Scientist: The starting design is a nanobody against the putative D-alanine-poly(phosphoribitol) ligase subunit 2 from Nitrospirota, with each chain numbered sequentially.

Target: MRTAQETALAKHITEWVKRGRSTNGVDVPDFSEDTDLIAAGILDSRGFIEMMLEVEQQTGNRIDLNDIDPSEFTTIKGLCRCAMSQASPC

Starting nanobody: QVQLVESGGGLVQAGGSLRLSCAASESILNFLFVGWFRQAPGPEREFVATIIPLIGRTYYRNSVKGRFTISRDNAKNTVYLQMNNMKPEDTAVYYCAASDGGAPRRSGFYKYWGQGTQVTVSS

Structure prediction before any mutation:
């Protein structure tokens, strides 16, 4: 089940992505923590890696991309869940 | 069109070394993963190693850890596989592949593939 810390993290990362897209002068389509950000064109591969690094920085945990459910791979929810469940210091 | 070109394959004696290169037609920073799969006689391509070019983070098949090293040179758009202490079971066609998403070890998530280079390890 989802913790309050995981929910707060997902909210932070969602706002972080929105700020990054606005700073680049790009119109930001509506998205949620469940949106496949690469498929929706919101992030490219570089942007996805930057988001992953921000999640790692906020949690102090390293994300093992092998452990993410493929149905949630490029979503904020999936990365935040993976970071919280891996609970290993970077 | 994205193109990946492998080189460096060949014949080596058991215990020997080879270095494979994969040159991409565009910046490897455009991909989430660039890595290597191999296919011995049989239907399945087996994961060997992959790297996240932007940050240099690597993933390996367990049976090659400590023997194989994947690396990249982002300025040359090239990924390398250094294969040491080679064994007959490493004999295969080695393919370079690149991915925009999905799991790093699953070939089905890799969109772009090279032509393959034969590696043969004699007993």
């Amino acid at each position: 089940m989802r913790t309050a810390q995981e929910t707060a993290l997902a909210k932070h990362i969602t706002e972080w992505v929105k700020r990054g897209r606005s700073t680049n002068g790009v119109d930001v389509p509506d998205f949620s923590e469940d949106t496949d950000l690469i498929a929706a064109g919101i992030l490219d591969s570089r942007g996805f890696i930057e988001m992953m690094l921000e999640v790692e920085q906020q949690t102090g945990n390293r994300i093992d991309l092998n452990d993410i459910d493929p149905s949630e791979f490029t979503t904020i929810k999936g990365l935040c869940r993976c970071a919280m469940s891996q609970a290993s210091p970077c | 069109q994205v193109q990946l070109v492998e080189s460096g394959g060949g014949l080596v004696q058991a215990g020997g070394s080879l270095r494979l290169s994969c040159a991409a037609s565009e910046s490897i920073l455009n991909f989430l993963f660039v890595g290597w799969f191999r296919q011995a006689p049989g239907p399945e391509r087996e994961f060997v190693a992959t790297i996240i070019p932007l940050i240099g983070r690597t993933y390996y098949r367990n049976s090659v850890k400590g023997r194989f090293t994947i690396s990249r040179d982002n300025a040359k758009n090239t990924v390398y596989l250094q294969m040491n202490n080679m064994k007959p079971e490493d004999t295969a066609v080695y393919y370079c592949a690149a991915s925009d998403g999905g799991a790093p070890r699953r070939s089905g998530f890799y969109k772009y593939w090279g032509q393959g280079t034969q590696v043969t390890v004699s007993s």

How does it sit?

Colleague: Structures and outcomes here all come from prediction, not from measurement. The nanobody's L32 and F33 in CDR1, with I52, L54 and I55 in CDR2, cover a largely hydrophobic patch formed by target F48, I49, L53, L65 and F73. Its R57 makes a salt bridge with target E56, while Y59 and CDR3 reach the target loop around N66.

Scientist: What does L54Y in CDR2 do?

Colleague: Predicted affinity increases, and this becomes the baseline. Tyrosine keeps the leucine's packing against target R46 and I49 and also reaches E50, where it hydrogen-bonds. A large ring with a polar tip seems to suit this partly charged helix face.

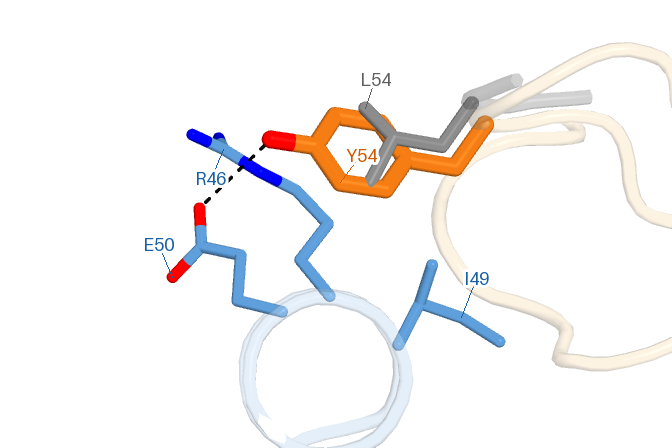
L54Y beside target R46, I49 and E50, with the old side chain gray, the new one orange and the target blue. Each close-up shows one of several predicted models, with close polar atoms joined by dashes; the discussion ignores those that don't recur across predictions.

Scientist: And Y54H, with F109K in CDR3?

Colleague: That design comes out behind in the prediction. The shorter histidine only grazes target R46, losing I49 and E50, and lysine gives up the phenylalanine's contact with target P70. New contacts from the nanobody's A103 and R106 apparently don't compensate.

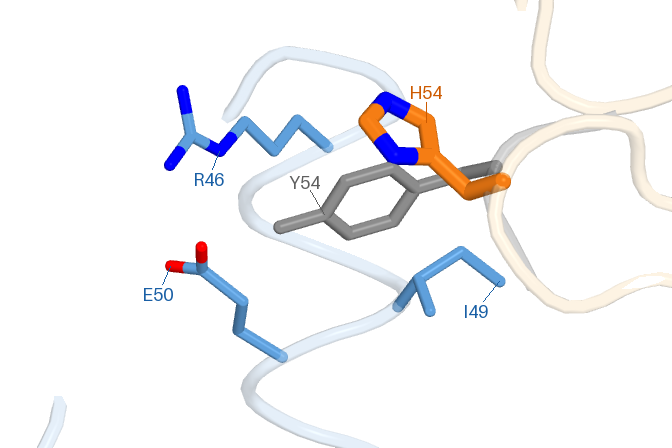
Y54H with target R46, I49 and E50.

Scientist: What about Y54D with G101D, A103D and F109V in CDR3?

Colleague: Predicted affinity decreases sharply, and the nanobody can't be placed reliably. Removing aromatic rings while adding acids near a hydrophobic patch is a plausible cause, but no single substitution can be blamed.

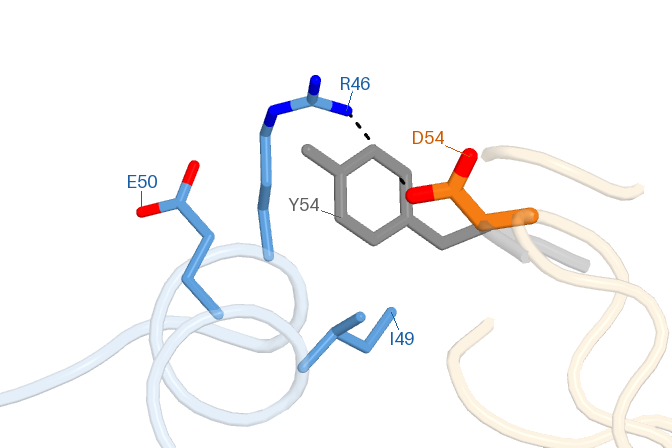
Y54D with target R46, I49 and E50.

Scientist: How does R57I in CDR2 fare?

Colleague: It falls far behind in the prediction, leaving the binding position uncertain. Arginine pairs with target E56 and lies against target R62 despite their like charges. Isoleucine has no polar group to offer either, which may explain the loss.

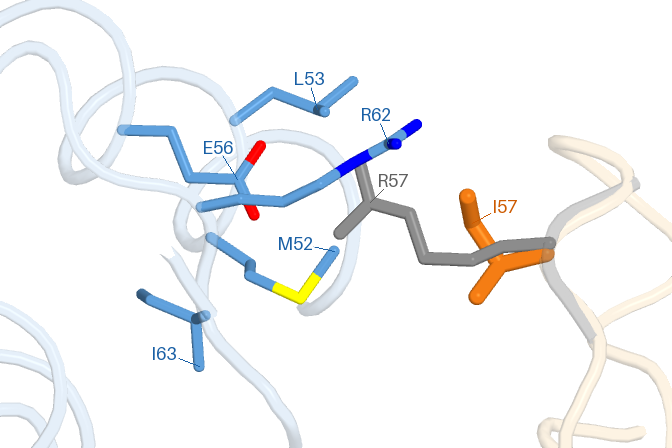
R57I laid onto the baseline's pose, near target E56 and R62.

Scientist: What happens with Y59F, also in CDR2?

Colleague: Predicted affinity decreases. In the baseline, tyrosine hydrogen-bonds to the backbone of target L65 and packs against L65 and N66. Phenylalanine only brushes them, suggesting that the hydroxyl holds the ring against this loop.

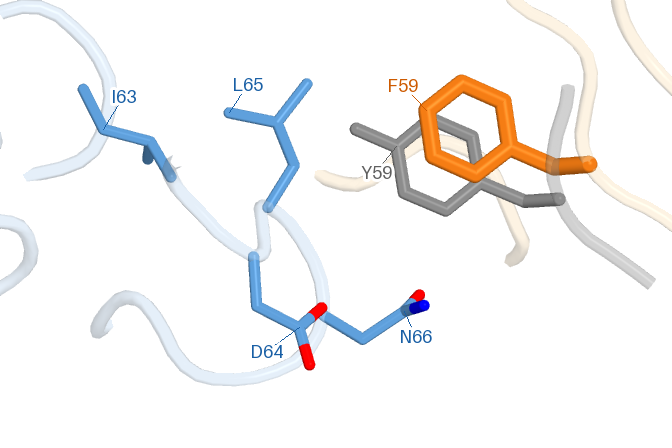
Y59F beside target L65 and N66.

Scientist: And L29D in CDR1 with A103S in CDR3?

Colleague: The pair comes out ahead in the prediction and joins the baseline. Position 29 still just skims target R46, and serine lightly touches target N66 as well as the F73 that alanine grazed. Such faint contacts don't explain the gain or assign the credit.

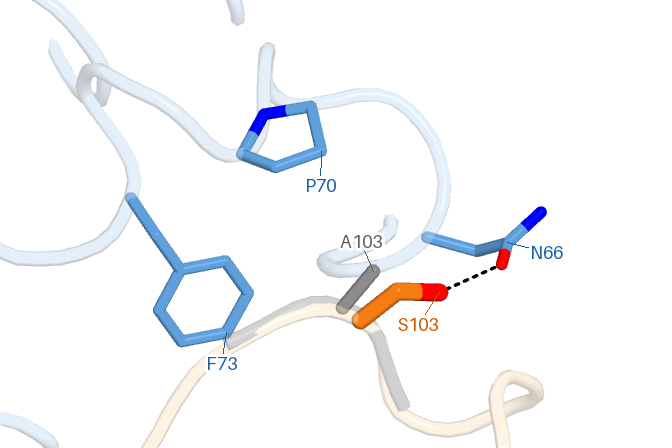
A103S with target N66, P70 and F73.

Scientist: What does Y59H give?

Colleague: A decrease in predicted affinity. Histidine packs against target N66 and hydrogen-bonds to it, but loses the bond to the L65 backbone. Taken with phenylalanine, this suggests that tyrosine's reach and hydroxyl both matter.

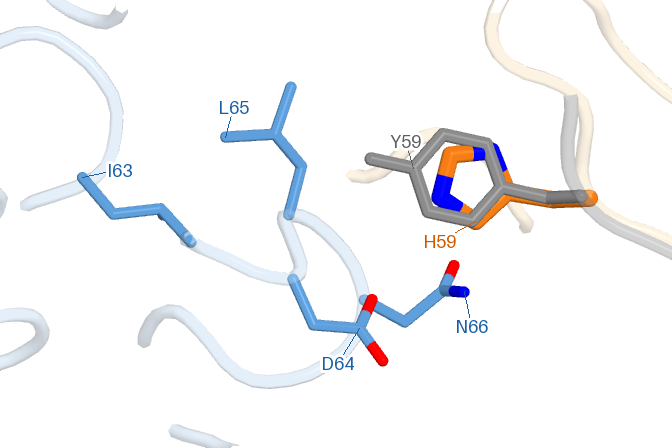
Y59H beside target L65 and N66.

Scientist: How about G102P in CDR3?

Colleague: Predicted affinity is about unchanged, so the baseline keeps glycine. Proline rests on target P70 and F73, where glycine only skimmed F73, and the nanobody's D100 gains a hydrogen bond to target S45. However, Y59 loses its bond to the target backbone, perhaps cancelling those gains.

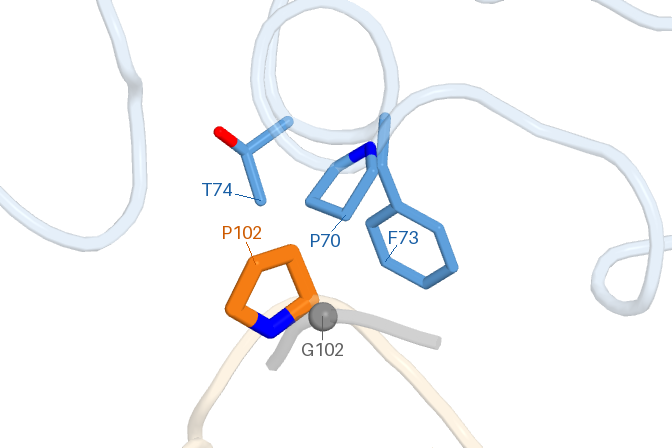
G102P with target P70, F73 and T74.

Scientist: And R57Y with R105Q in CDR3?

Colleague: This design comes out behind in the prediction. Tyrosine lies against target M52 and R62, but trades the salt bridge with E56 for a hydrogen bond. Glutamine touches target N66 as arginine did, so position 57 is the likelier cause.

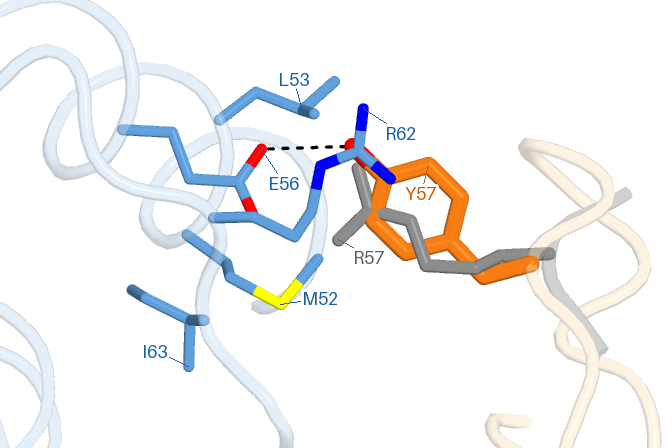
R57Y with target M52, E56 and R62.

Scientist: What about R57Y alone?

Colleague: Predicted affinity decreases here too, so this substitution is enough to cause a loss. Tyrosine hydrogen-bonds to target E56 and R62, which apparently can't replace the charge pair. The nanobody's Y54 also stops packing against target E50.

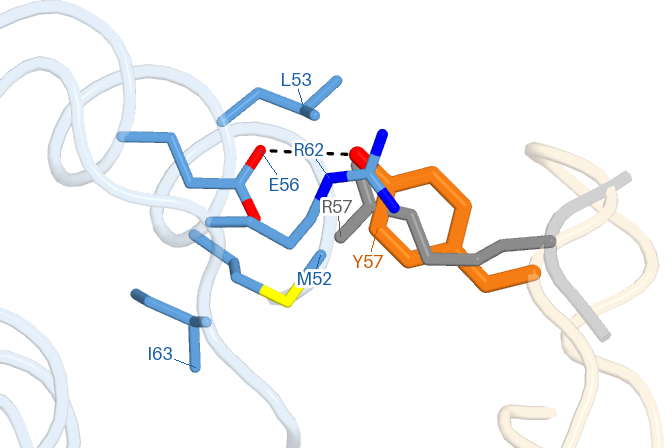
R57Y beside target M52, E56 and R62.

Scientist: And Y54D by itself?

Colleague: It comes out far behind in the prediction. Aspartate forms a salt bridge with target R46, but gives up tyrosine's packing along the helix and its hydrogen bond to E50. A short acid probably covers target I49 poorly and may be repelled by E50.

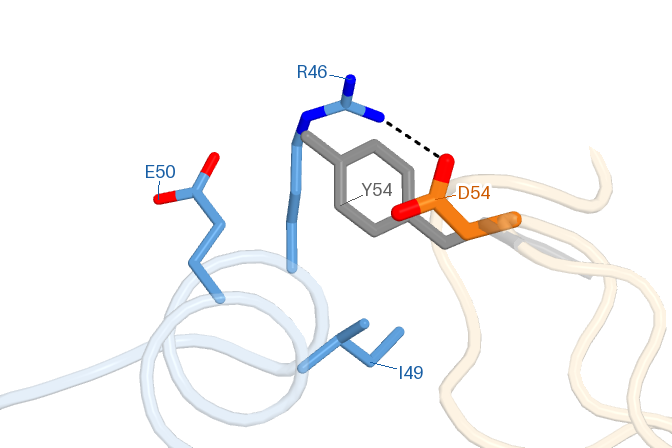
Y54D beside target R46, I49 and E50.

Scientist: What comes of N30Q, I52K, S103W and R105S, spread across the CDRs?

Colleague: A large decrease in predicted affinity, with no dependable pose. In the baseline, N30 hydrogen-bonds to target R46, I52 rests on target I49, and S103 and R105 lie by target N66. Charge at a hydrophobic contact or tryptophan's bulk could be disruptive, but their effects can't be separated.

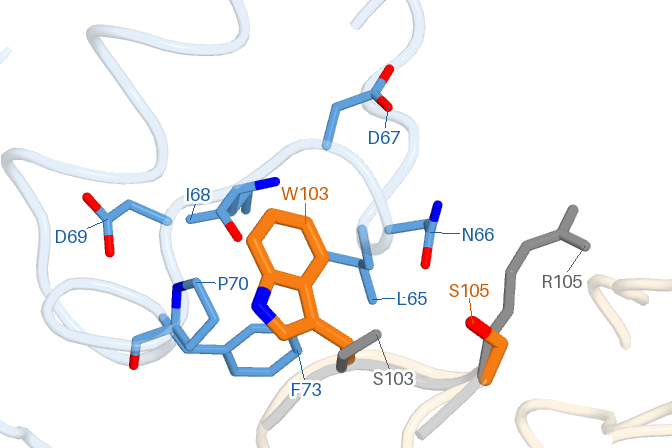
S103W and R105S laid onto the baseline's pose, near target N66, D67, P70 and F73.

Scientist: And S27Y in CDR1 together with Y54D?

Colleague: Predicted affinity decreases steeply. Y27 finds no lasting contact, where serine grazed target R46, and D54 only brushes target I49. The nanobody's D29 now pairs with target R46, yet the loss resembles that of Y54D alone.

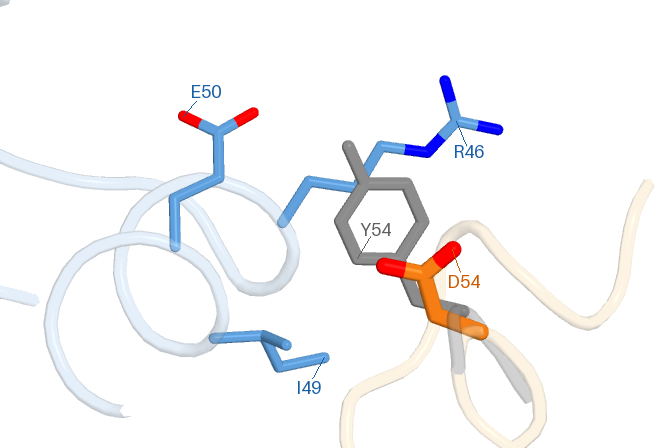
Y54D near target R46, I49 and E50.

Scientist: How do F33Y, I55L, G102R and P104L fare together?

Colleague: They come out behind in the prediction. Positions 33, 55 and 104 keep their partners, and R102 packs against target P70 and F73 and adds a salt bridge to target D36. Meanwhile Y59 loses its bond to the target backbone and R105 leaves target N66. A loosened hold on that loop may be responsible.

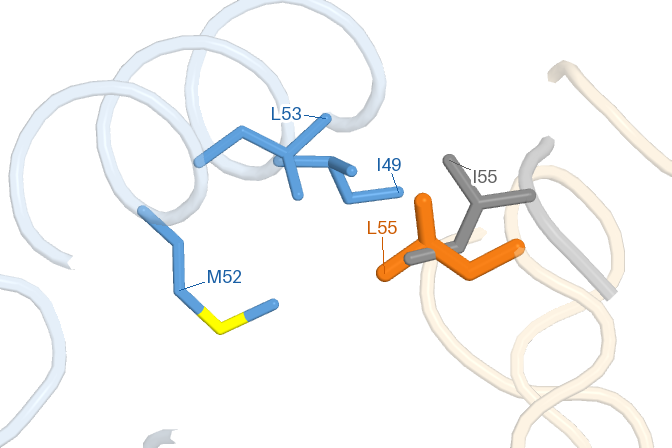
I55L with target I49, M52 and L53.

Scientist: What does I52P in CDR2 do?

Colleague: Predicted affinity decreases greatly, and no reliable pose emerges. Isoleucine sits against target I49. Proline is shorter and restricts the backbone, so it may both remove that contact and distort CDR2.

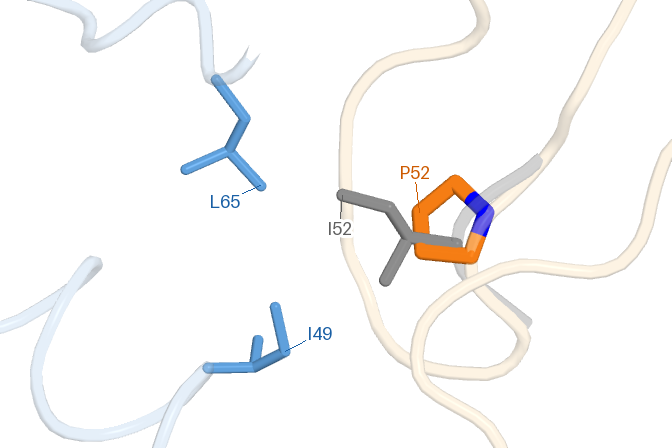
I52P laid onto the baseline's pose, near target I49 and L65.

Scientist: And G101I, G102P, R106N and S107E, all in CDR3?

Colleague: That design comes out far ahead in the prediction and becomes the baseline. Where the glycines only skimmed target F73, I101 now rests on target P70, and P102 nestles among target F48, L65, P70, F73 and T74. N106 trades a faint touch on P70 for a backbone hydrogen bond to target D67, which S103 and R105 also engage. E107, like the serine, makes no lasting contact.

The nanobody's D100 bonds to target S45, while F33 releases target F73 and R105 releases target N66. A stiffer, more hydrophobic loop probably fits the patch better, but G102P alone was neutral, so the credit belongs to the combination.

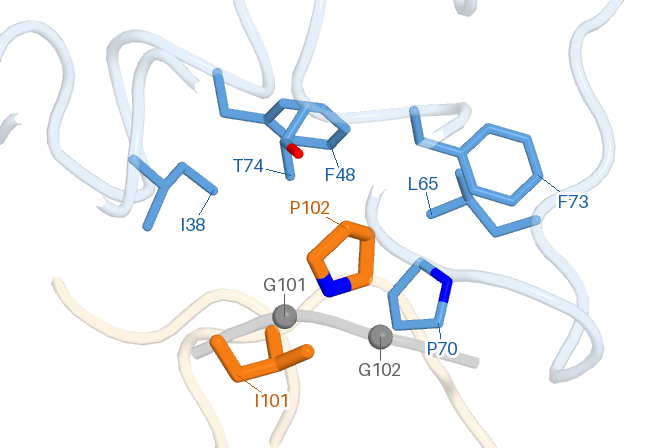
G102P and G101I with target F48, L65, P70, F73 and T74.

Scientist: What about L32V in CDR1 with D100F, S103N and R105N in CDR3?

Colleague: Predicted affinity decreases by a wide margin. The smaller valine touches target S45 but no longer reaches F48 or I49, and F100 loses the hydrogen bond to S45. Positions 103 through 106 all let go of target D67, including R105's salt bridge, and N105 bonds to target N66 instead. Any of these losses could contribute.

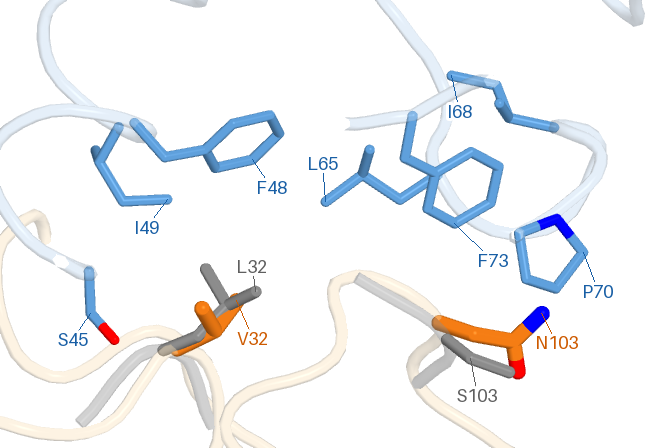
S103N and L32V with target S45, F48, I49 and P70.

Scientist: And N30E in CDR1 with R57D?

Colleague: The pair comes out behind in the prediction. E30 loses asparagine's hydrogen bond to target R46. D57 forms a salt bridge with target R62, but gives up arginine's links to target E56 and the I63 backbone. Relieving the like-charge contact apparently isn't enough, though either substitution may carry the cost.

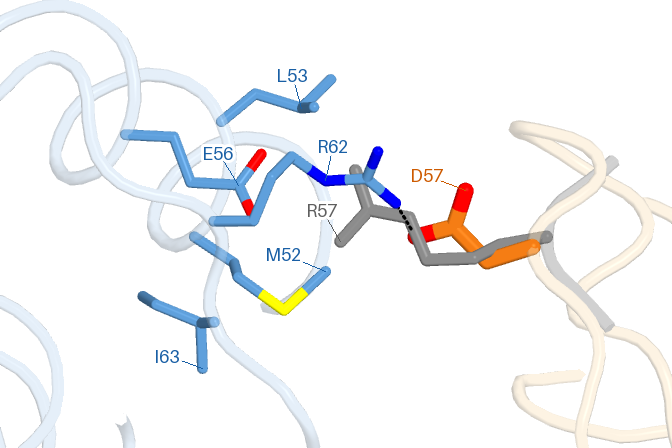
R57D with target E56, R62 and I63.

Scientist: How do D100L and F109W in CDR3 compare?

Colleague: They finish about level in the prediction, so the baseline stays. Tryptophan rests on target P70 as phenylalanine did. Leucine loses the hydrogen bond to target S45, while the nanobody's N30 gains one through the backbone and F33 leaves target L65. The aspartate's bond seems replaceable in this setting.

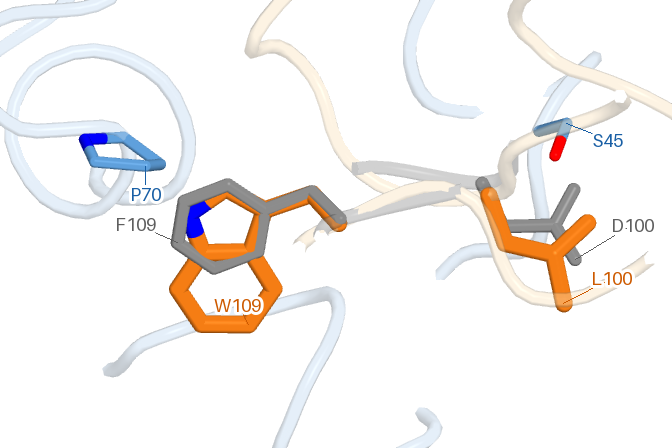
D100L and F109W with target S45 and P70.

Scientist: Which design is best overall?

Colleague: The one carrying L29D, L54Y, G101I, G102P, A103S, R106N and S107E. Its predicted affinity is far above the start's, and its interface is modelled with confidence.

Final nanobody: QVQLVESGGGLVQAGGSLRLSCAASESIDNFLFVGWFRQAPGPEREFVATIIPYIGRTYYRNSVKGRFTISRDNAKNTVYLQMNNMKPEDTAVYYCAASDIPSPRNEGFYKYWGQGTQVTVSS

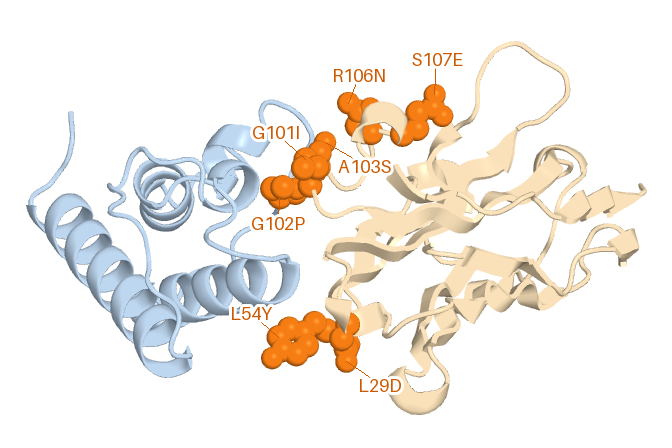
The whole final complex, with the target pale blue, the nanobody pale orange and side chains that differ from the start as orange spheres.

Scientist: So what does this target want from a binder?

Colleague: The predictions favor hydrophobic cover for its central patch, with well-placed polar groups around the rim. The nanobody's L32, I52 and I55 cover the helix bearing target F48, I49 and L53, and F33 meets target L65. In CDR3, I101, P102 and an aromatic residue at 109 gather around target P70, with the proline also reaching F73.

At the rim, the predictions favor tyrosine at 54 for target E50, arginine at 57 for target E56, and tyrosine at 59 for the target L65 backbone. S103, R105 and N106 engage target D67, though that evidence comes from combined substitutions.

They disfavor aspartate at 54, isoleucine or tyrosine at 57, phenylalanine or histidine at 59, and proline at 52. A new salt bridge is also no guarantee of higher predicted affinity when it costs existing packing or hydrogen bonds.